# Substitutions in an antibody Fv directed at a TonB C-terminal domain-containing protein

The target is a TonB C-terminal domain-containing protein from Sphingomonadales.

Target sequence: MPRTSQSPAAEAPQAYGPAFTPAPGDTPQIAGSGPNGEPLYAARWYRRPYDDELAGYLSTAQGPGWGLIDCRTAPDFRVEDCVVVGESPRGSGLGKAVQAAAWQFKVRPPQRGGRPMVGEWVRIRIDYQLRPRANRFEG

Starting Fv, numbered sequentially along each chain: VH: EVQLVQSGAEVKKPGESLRISCKGSGYTFDLGISTWVRQMPGKGLEWMGRINYFINKKNYSPSFQGHVTISADKSISTAYLQWSSLKASDTAMYYCARGKESSDLDLTYWGQGTLVTVSS VL: DIQMTQSPSSLSASVGDRVTITCRASQSIDDHLNWYQQKPGKAPKLLIYAASYLQSGVPSRFSGSGSGTDFTLTISSLQPEDFATYYCQQDYNYPPLTFGQGTKVEIK

Modelled complex:
């Protein structure tokens, strides 16, 4: 369970280390911040987007690779105000492709003490793999 | 406010064709999914299928695959359910529905229903 | 296909009673379960989504619980306007999404 893509080897023996001790089921805060310095959380899917629903967006980019966006959680598992925070390969367009697809995402809001924290920011990573063993995506 | 307004009740004979409609307002139709649900007289709810307008993808319940066609006209924000050849067993109430935003996972908004009666 | 089985198929209760309706899935659906209310002559209305989240505008006397295969809709103090048929619906497997057969609640 990665708390962040930046520093998996540095997962502390204690789960969090800050003054706030998360309860079981709390969504881990991750390194980084939202666009205005907001706390940032790991995203959890309510419903992963269907592969064919993503294909029209991701095929416009130069994959394989990944796109990374930060989004504000909204009611009913939606996300809003997404910003691109990274992509690989650089210049692939995957960040923007993921951002464009984000209206379809169903993401659980971060939780604390059993309560959903709608309005908090999450980081979403989408990996684009072109080639199952038998098929090629021809974009 | 999101509204779904369906076409009026229909009385038909077996073998006839029919198209019923569901006009939406109060949301961005192009980023939507419309779902059709059947309720036979005195019976429960049955998911028939959906259309995702953004990617032009349709999914049907196996019970309805090949018997009905789901379609839409984005220019007038309208979804359709169509039969090429009605059966008496198609007598039912038909609802259109959609979820919040681009989802049919929870059906938040419902049309008023269209009663279709198919009798000899 | 995931089958959804509701229990009981009907019940009668008095105003003020606590009413419990159950829904069982034929396989685990995690928390991907919705509850709907349908009054006679009306379209269904979403009450609960994701097993336990109350839909906006729904009275707080309604609550949902459960995960995996067993789910419960509870009305803490039955009101006259709660006379209706209640349906559960899974959205874990797609397609088809499936509904339970319904539970009719009658006020006595």
């Amino acid at each position: 369970m990665p708390r962040t893509s930046q520093s998996p080897a540095a997962e502390a023996p204690q789960a969090y280390g800050p003054a706030f001790t998360p309860a079981p089921g709390d969504t881990p805060q991750i390194a980084g911040s939202g666009p205005n310095g907001e706390p940032l959380y790991a995203a959890r899917w309510y419903r992963r987007p269907y592969d064919d629903e993503l294909a029209g967006y991701l095929s416009t980019a130069q994959g394989p690779g990944w796109g990374l966006i930060d989004c504000r959680t909204a009611p009913d598992f939606r996300v809003e105000d997404c910003v691109v925070v990274g992509e690989s390969p650089r210049g692939s367009g995957l960040g923007k492709a993921v951002q464009a697809a984000a209206w379809q995402f169903k993401v659980r809001p971060p939780q604390r003490g059993g309560r959903p924290m709608v309005g908090e920011w999450v980081r979403i990573r989408i990996d684009y793999q072109l080639r199952p063993r038998a098929n090629r995506f021809e974009g | 406010e999101v509204q779904l307004v369906q076409s009026g009740a229909e009385v038909k004979k077996p073998g006839e064709s029919l198209r019923i409609s569901c006009k939406g307002s109060g949301y961005t139709f192009d980023l939507g999914i419309s779902t059709w649900v059947r309720q036979m007289p005195g019976k429960g709810l049955e998911w028939m299928g959906r259309i995702n307008y953004f990617i032009n993808k349709k999914n049907y319940s196996p019970s309805f695959q090949g018997h009905v066609t789901i379609s839409a006209d984005k220019s007038i924000s309208t979804a359709y359910l169509q039969w090429s050849s009605l059966k008496a067993s198609d007598t039912a109430m038909y609802y259109c529905a959609r979820g919040k935003e681009s989802s049919d996972l929870d059906l938040t908004y419902w049309g008023q229903g269209t009663l279709v009666t198919v009798s000899s | 296909d995931i089958q959804m089985t509701q229990s009981p198929s009907s019940l009668s209760a008095s105003v003020g009673d606590r009413v419990t309706i159950t829904c069982r899935a034929s396989q685990s659906i995690d928390d991907h379960l919705n509850w709907y209310q349908q009054k006679p002559g009306k379209a269904p209305k979403l009450l609960i989504y994701a097993a336990s989240y109350l839909q906006s505008g729904v009275p707080s006397r309604f609550s949902g619980s459960g995960s995996g295969t067993d789910f419960t809709l509870t009305i803490s103090s039955l009101q006259p306007e709660d006379f209706a048929t209640y349906y559960c619906q899974q959205d874990y497997n797609y397609p088809p999404l499936t509904f339970g057969q319904g539970t009719k609640v009658e006020i006595k």

All structures and effects on binding described here are computed predictions, not laboratory measurements.

## Heavy Leu31→Lys

The first mutant, Leu31→Lys in CDR-H1, is predicted to bind worse than the starting design, our initial baseline. Leucine rests against target Trp103. The lysine mutant cannot be placed reliably, so its contacts offer no explanation.

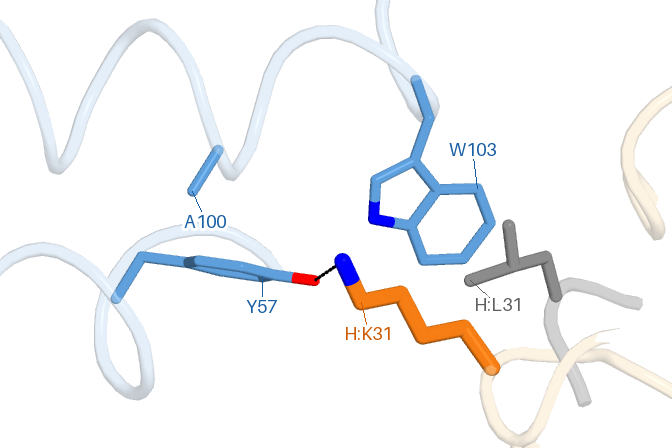
Heavy Leu31→Lys, with the old side chain in gray, the new one in orange, and target Tyr57, Ala100 and Trp103 in blue. The close-ups each come from a single predicted structure, whose polar contacts are dashed; the description keeps to bonds found in a majority of the models.

## Heavy Asn52→Trp and Ser102→Gly

Between the baseline and this double mutant, the better predicted binder is the baseline. There, heavy Asn52 in CDR-H2 hydrogen-bonds to target Glu53, and heavy Ser102 in CDR-H3 touches target Trp103. The mutant has no dependable bound structure, and neither substitution can be blamed alone.

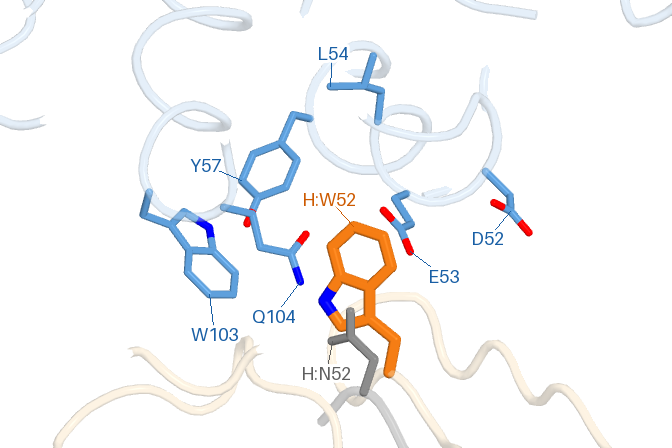
Heavy Asn52→Trp near target Asp52, Glu53, Tyr57 and Trp103.

## Light His32→Trp

Against the baseline, His32→Trp in CDR-L1 is predicted to make a far poorer binder. Histidine lies against target Tyr46 and hydrogen-bonds to its backbone. The larger indole may be unable to reproduce that fit, although the mutant's placement is too uncertain to confirm this.

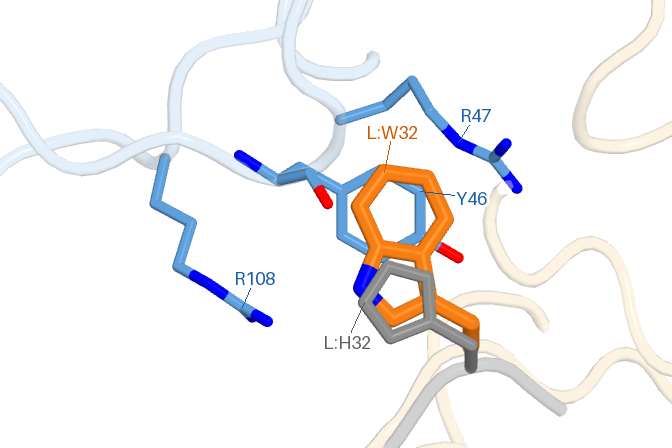
Light His32→Trp, overlaid on the starting pose, with target Tyr46, Arg47 and Arg108.

## Heavy Leu31→Arg

In a word, predicted binding with Leu31→Arg is better, and this mutant becomes the baseline. Arginine keeps the contact with target Trp103, while elsewhere light Asp91 gains a salt bridge to target Arg47. Since lysine fares worse, positive charge alone is an unlikely explanation. The flat guanidinium group may suit the indole ring better.

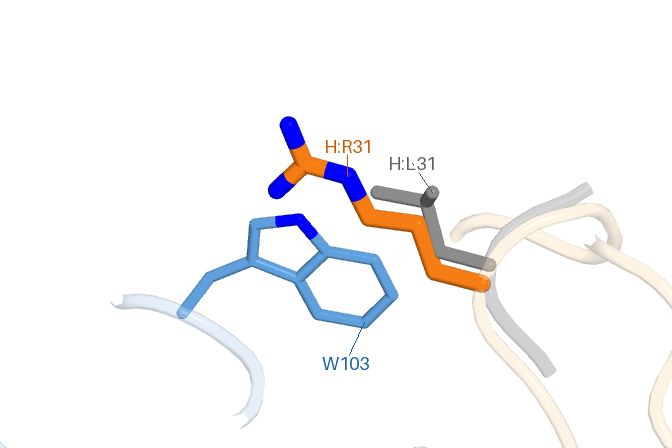
Heavy Leu31→Arg beside target Trp103, with the starting binder overlaid on the mutant's pose.

## Heavy Asp104→Leu and light Tyr53→Leu

Together, these substitutions leave predicted affinity about the same and are not kept. Heavy Asp104 in CDR-H3 forms a salt bridge with target Lys106, which leucine only grazes. In CDR-L2, light Leu53 meets target Phe77 as tyrosine does. The salt bridge from heavy Arg50 to target Glu53 and some other packing also disappear, so the contacts do not explain the even result.

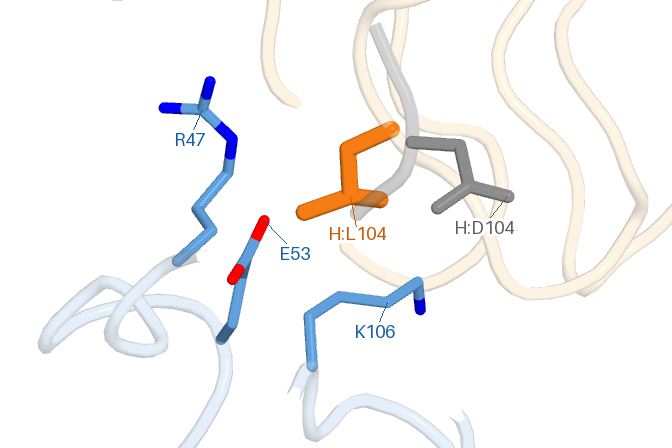
Heavy Asp104→Leu with target Arg47, Glu53 and Lys106.

## Light Asp31→Gly and Tyr49→Gln

Modelled binding after these substitutions is far worse than that of the baseline. Glycine in CDR-L1 gives up a salt bridge to target Arg108 and merely brushes target Tyr46. In the framework, light Gln49 still reaches target Phe77 but loses tyrosine's hydrogen bond and packing with target Asp76. Either loss could matter, and new contacts from light His32 and Asp91 apparently do not compensate.

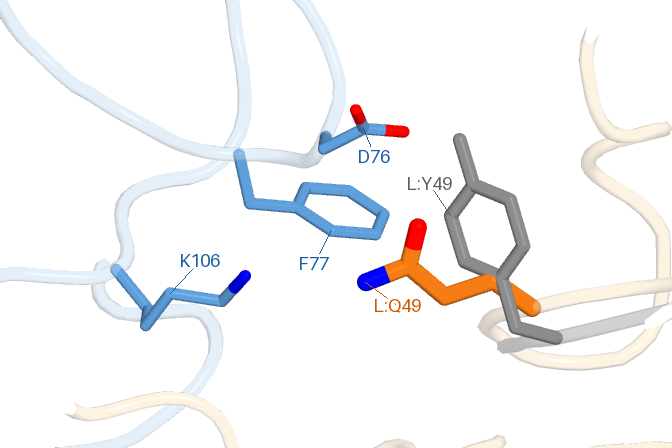
Light Tyr49→Gln with target Asp76, Phe77 and Lys106.

## Heavy Ser102→Leu

The Ser102→Leu mutant is predicted to bind worse than the baseline. Leucine still touches target Trp103, but neighboring contacts shift. Heavy Ser103 loses its hydrogen bond to the backbone of target Gln104, and heavy Asp104 switches its salt bridge from target Lys106 to Arg47. Although heavy Leu105 gains packing, the extra bulk may disturb CDR-H3.

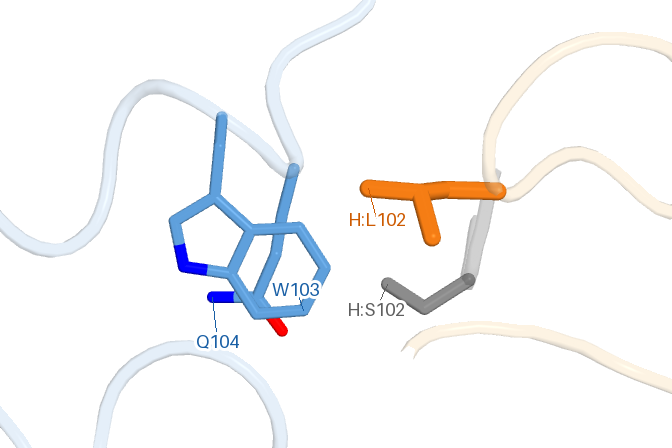
Heavy Ser102→Leu with target Trp103 and Gln104.

## Heavy Glu101→Gln and light Asp31→Leu

Of the baseline and this mutant, the baseline is expected to bind better. Heavy Gln101 in CDR-H3 stays against target Arg78 without glutamate's salt bridge, while light Leu31 replaces the bridge to target Arg108 with a glancing contact. Removing acidic partners from these arginines plausibly explains the decline, though the two effects cannot be separated.

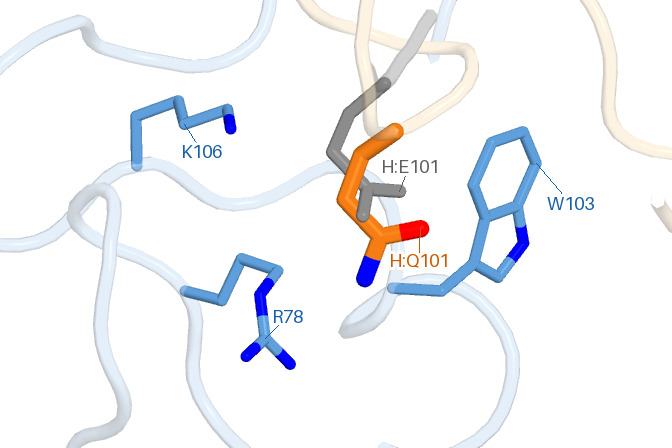
Heavy Glu101→Gln with target Arg78, Trp103 and Lys106.

## Heavy Ser103→Leu and light Tyr94→Thr

Relative to the baseline, this pair is predicted to make a better binder, and both substitutions are carried forward. Heavy Ser103 in CDR-H3 hydrogen-bonds through its backbone to target Arg47 and also bonds to the backbone of target Gln104. Leucine instead nestles against target Trp103 and Gln104.

In CDR-L3, threonine gives up most of tyrosine's contact with target Tyr50, but the backbone of light Asn93 gains a hydrogen bond to that residue. Heavy Arg50 loses its salt bridge to target Glu53. The benefit could come from nonpolar packing, an adjustment of the light loop, or both.

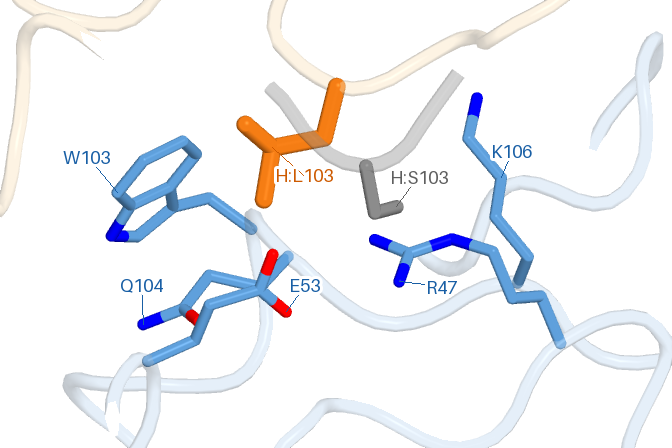
Heavy Ser103→Leu with target Arg47, Trp103, Gln104 and Lys106.

## Heavy Ile33→Ser and Phe54→Leu

The predicted effect of this pair is best described as neutral, and the baseline stands. Neither residue at heavy position 33 in CDR-H1 contacts the target consistently. Heavy Phe54 in CDR-H2 spans target Tyr57 and Trp103, whereas leucine reaches only Trp103. A new contact between heavy Leu103 and target Glu53 may offset the loss.

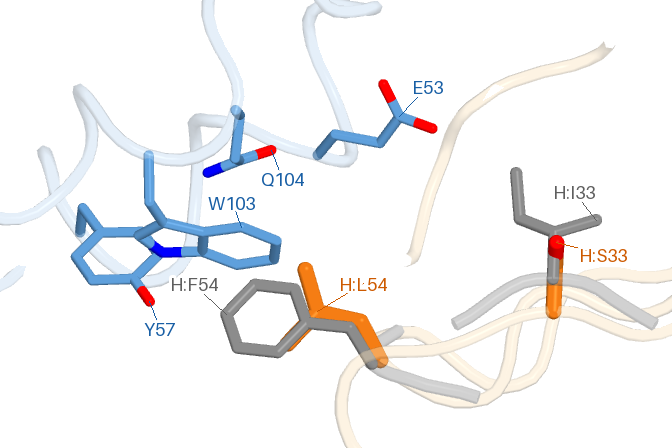
Heavy Phe54→Leu and Ile33→Ser with target Glu53, Tyr57, Trp103 and Gln104.

## Heavy Ser102→Pro

Ser102→Pro does not appreciably alter computed affinity and is not adopted. Proline touches target Trp103 just as serine does. The position may accept compact residues more readily than leucine, although leucine was tried on an earlier baseline.

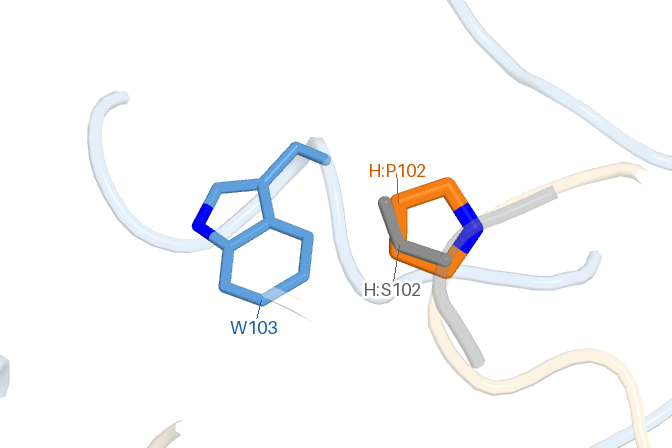
Heavy Ser102→Pro beside target Trp103.

## Heavy Lys57→Arg and Glu101→Thr

Predicted binding after these substitutions is worse than that of the baseline. In CDR-H2, arginine keeps lysine's salt bridge to target Asp52, adds one to Glu53, and moves its packing from Asp52 to Tyr50. Threonine remains against target Arg78 and adds a hydrogen bond to Lys106. However, heavy Leu103 loses contact with target Trp103. That loss, or the missing negative charge, may outweigh the added polar contacts.

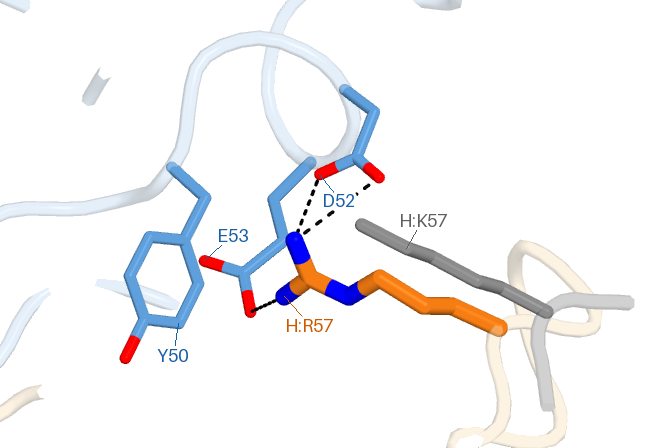
Heavy Lys57→Arg with target Tyr50, Asp52 and Glu53.

## Heavy Leu105→Tyr

Against the baseline, Leu105→Tyr in CDR-H3 is predicted to leave binding essentially unchanged, so leucine stays. Both side chains lie against target Arg47, suggesting that a ring adds little. Elsewhere, heavy Leu103 gains contact with target Glu53, while light Asp30 loses a salt bridge to target Arg108.

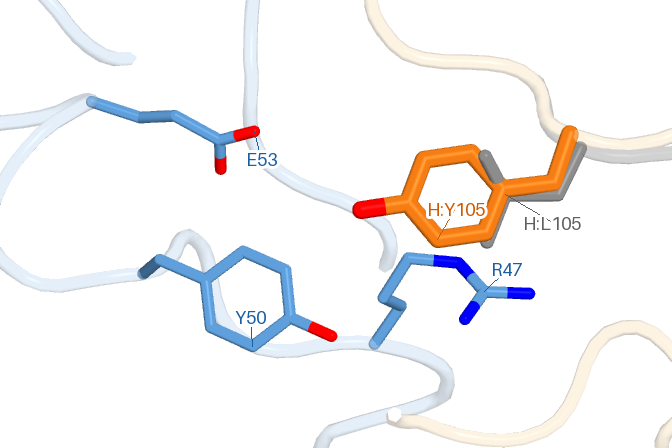
Heavy Leu105→Tyr with target Arg47, Tyr50 and Glu53.

## Heavy Lys100→Arg

In a word, the prediction for Lys100→Arg in CDR-H3 is neutral, and lysine is retained. Arginine preserves the packing against target Asp76 and adds a salt bridge to it, while heavy Leu103 again reaches target Glu53. The cost of removing water from the charged groups may cancel their attraction.

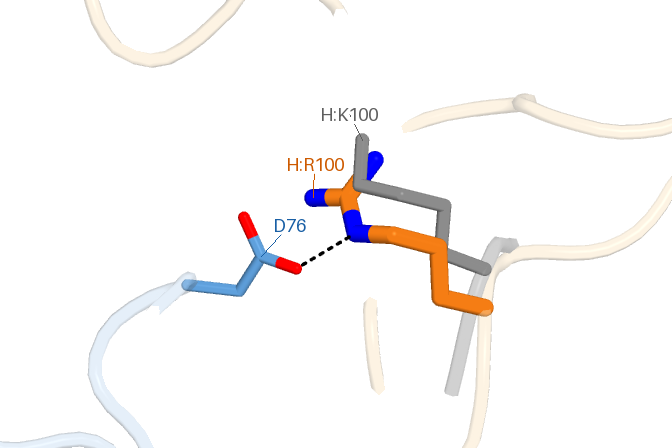
Heavy Lys100→Arg beside target Asp76.

## The design with heavy Leu31→Arg, heavy Ser103→Leu and light Tyr94→Thr

The best design overall carries these three substitutions. It is predicted to bind far better than the starting Fv, with moderate confidence in its modelled interface.

Final sequence: VH: EVQLVQSGAEVKKPGESLRISCKGSGYTFDRGISTWVRQMPGKGLEWMGRINYFINKKNYSPSFQGHVTISADKSISTAYLQWSSLKASDTAMYYCARGKESLDLDLTYWGQGTLVTVSS VL: DIQMTQSPSSLSASVGDRVTITCRASQSIDDHLNWYQQKPGKAPKLLIYAASYLQSGVPSRFSGSGSGTDFTLTISSLQPEDFATYYCQQDYNTPPLTFGQGTKVEIK

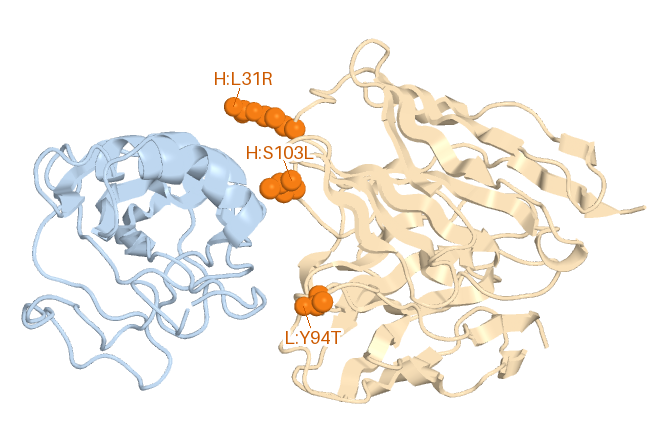
The whole final complex, with the target pale blue, the binder pale orange and the substituted side chains as orange spheres.

## What this target wants from a binder

The predictions favor surrounding target Trp103 with arginine at heavy 31, a hydrophobic residue at heavy 54, a compact one at heavy 102, and leucine at heavy 103, the last tested only alongside light Thr94.

They also favor keeping complementary charges: light Asp30 and Asp31 facing target Arg108, heavy Glu101 near target Arg78, and heavy Lys57 against target Asp52. The hydrogen-bonding side chains to preserve are light His32 at target Tyr46, light Tyr49 at target Asp76, and heavy Asn52 at target Glu53. Of these charged and polar positions, only light His32 was changed alone.

The predictions disfavor lysine at heavy 31, leucine at heavy 102 and especially tryptophan at light 32 or the pairing of light Gly31 with Gln49. An extra salt bridge does not by itself guarantee better predicted binding.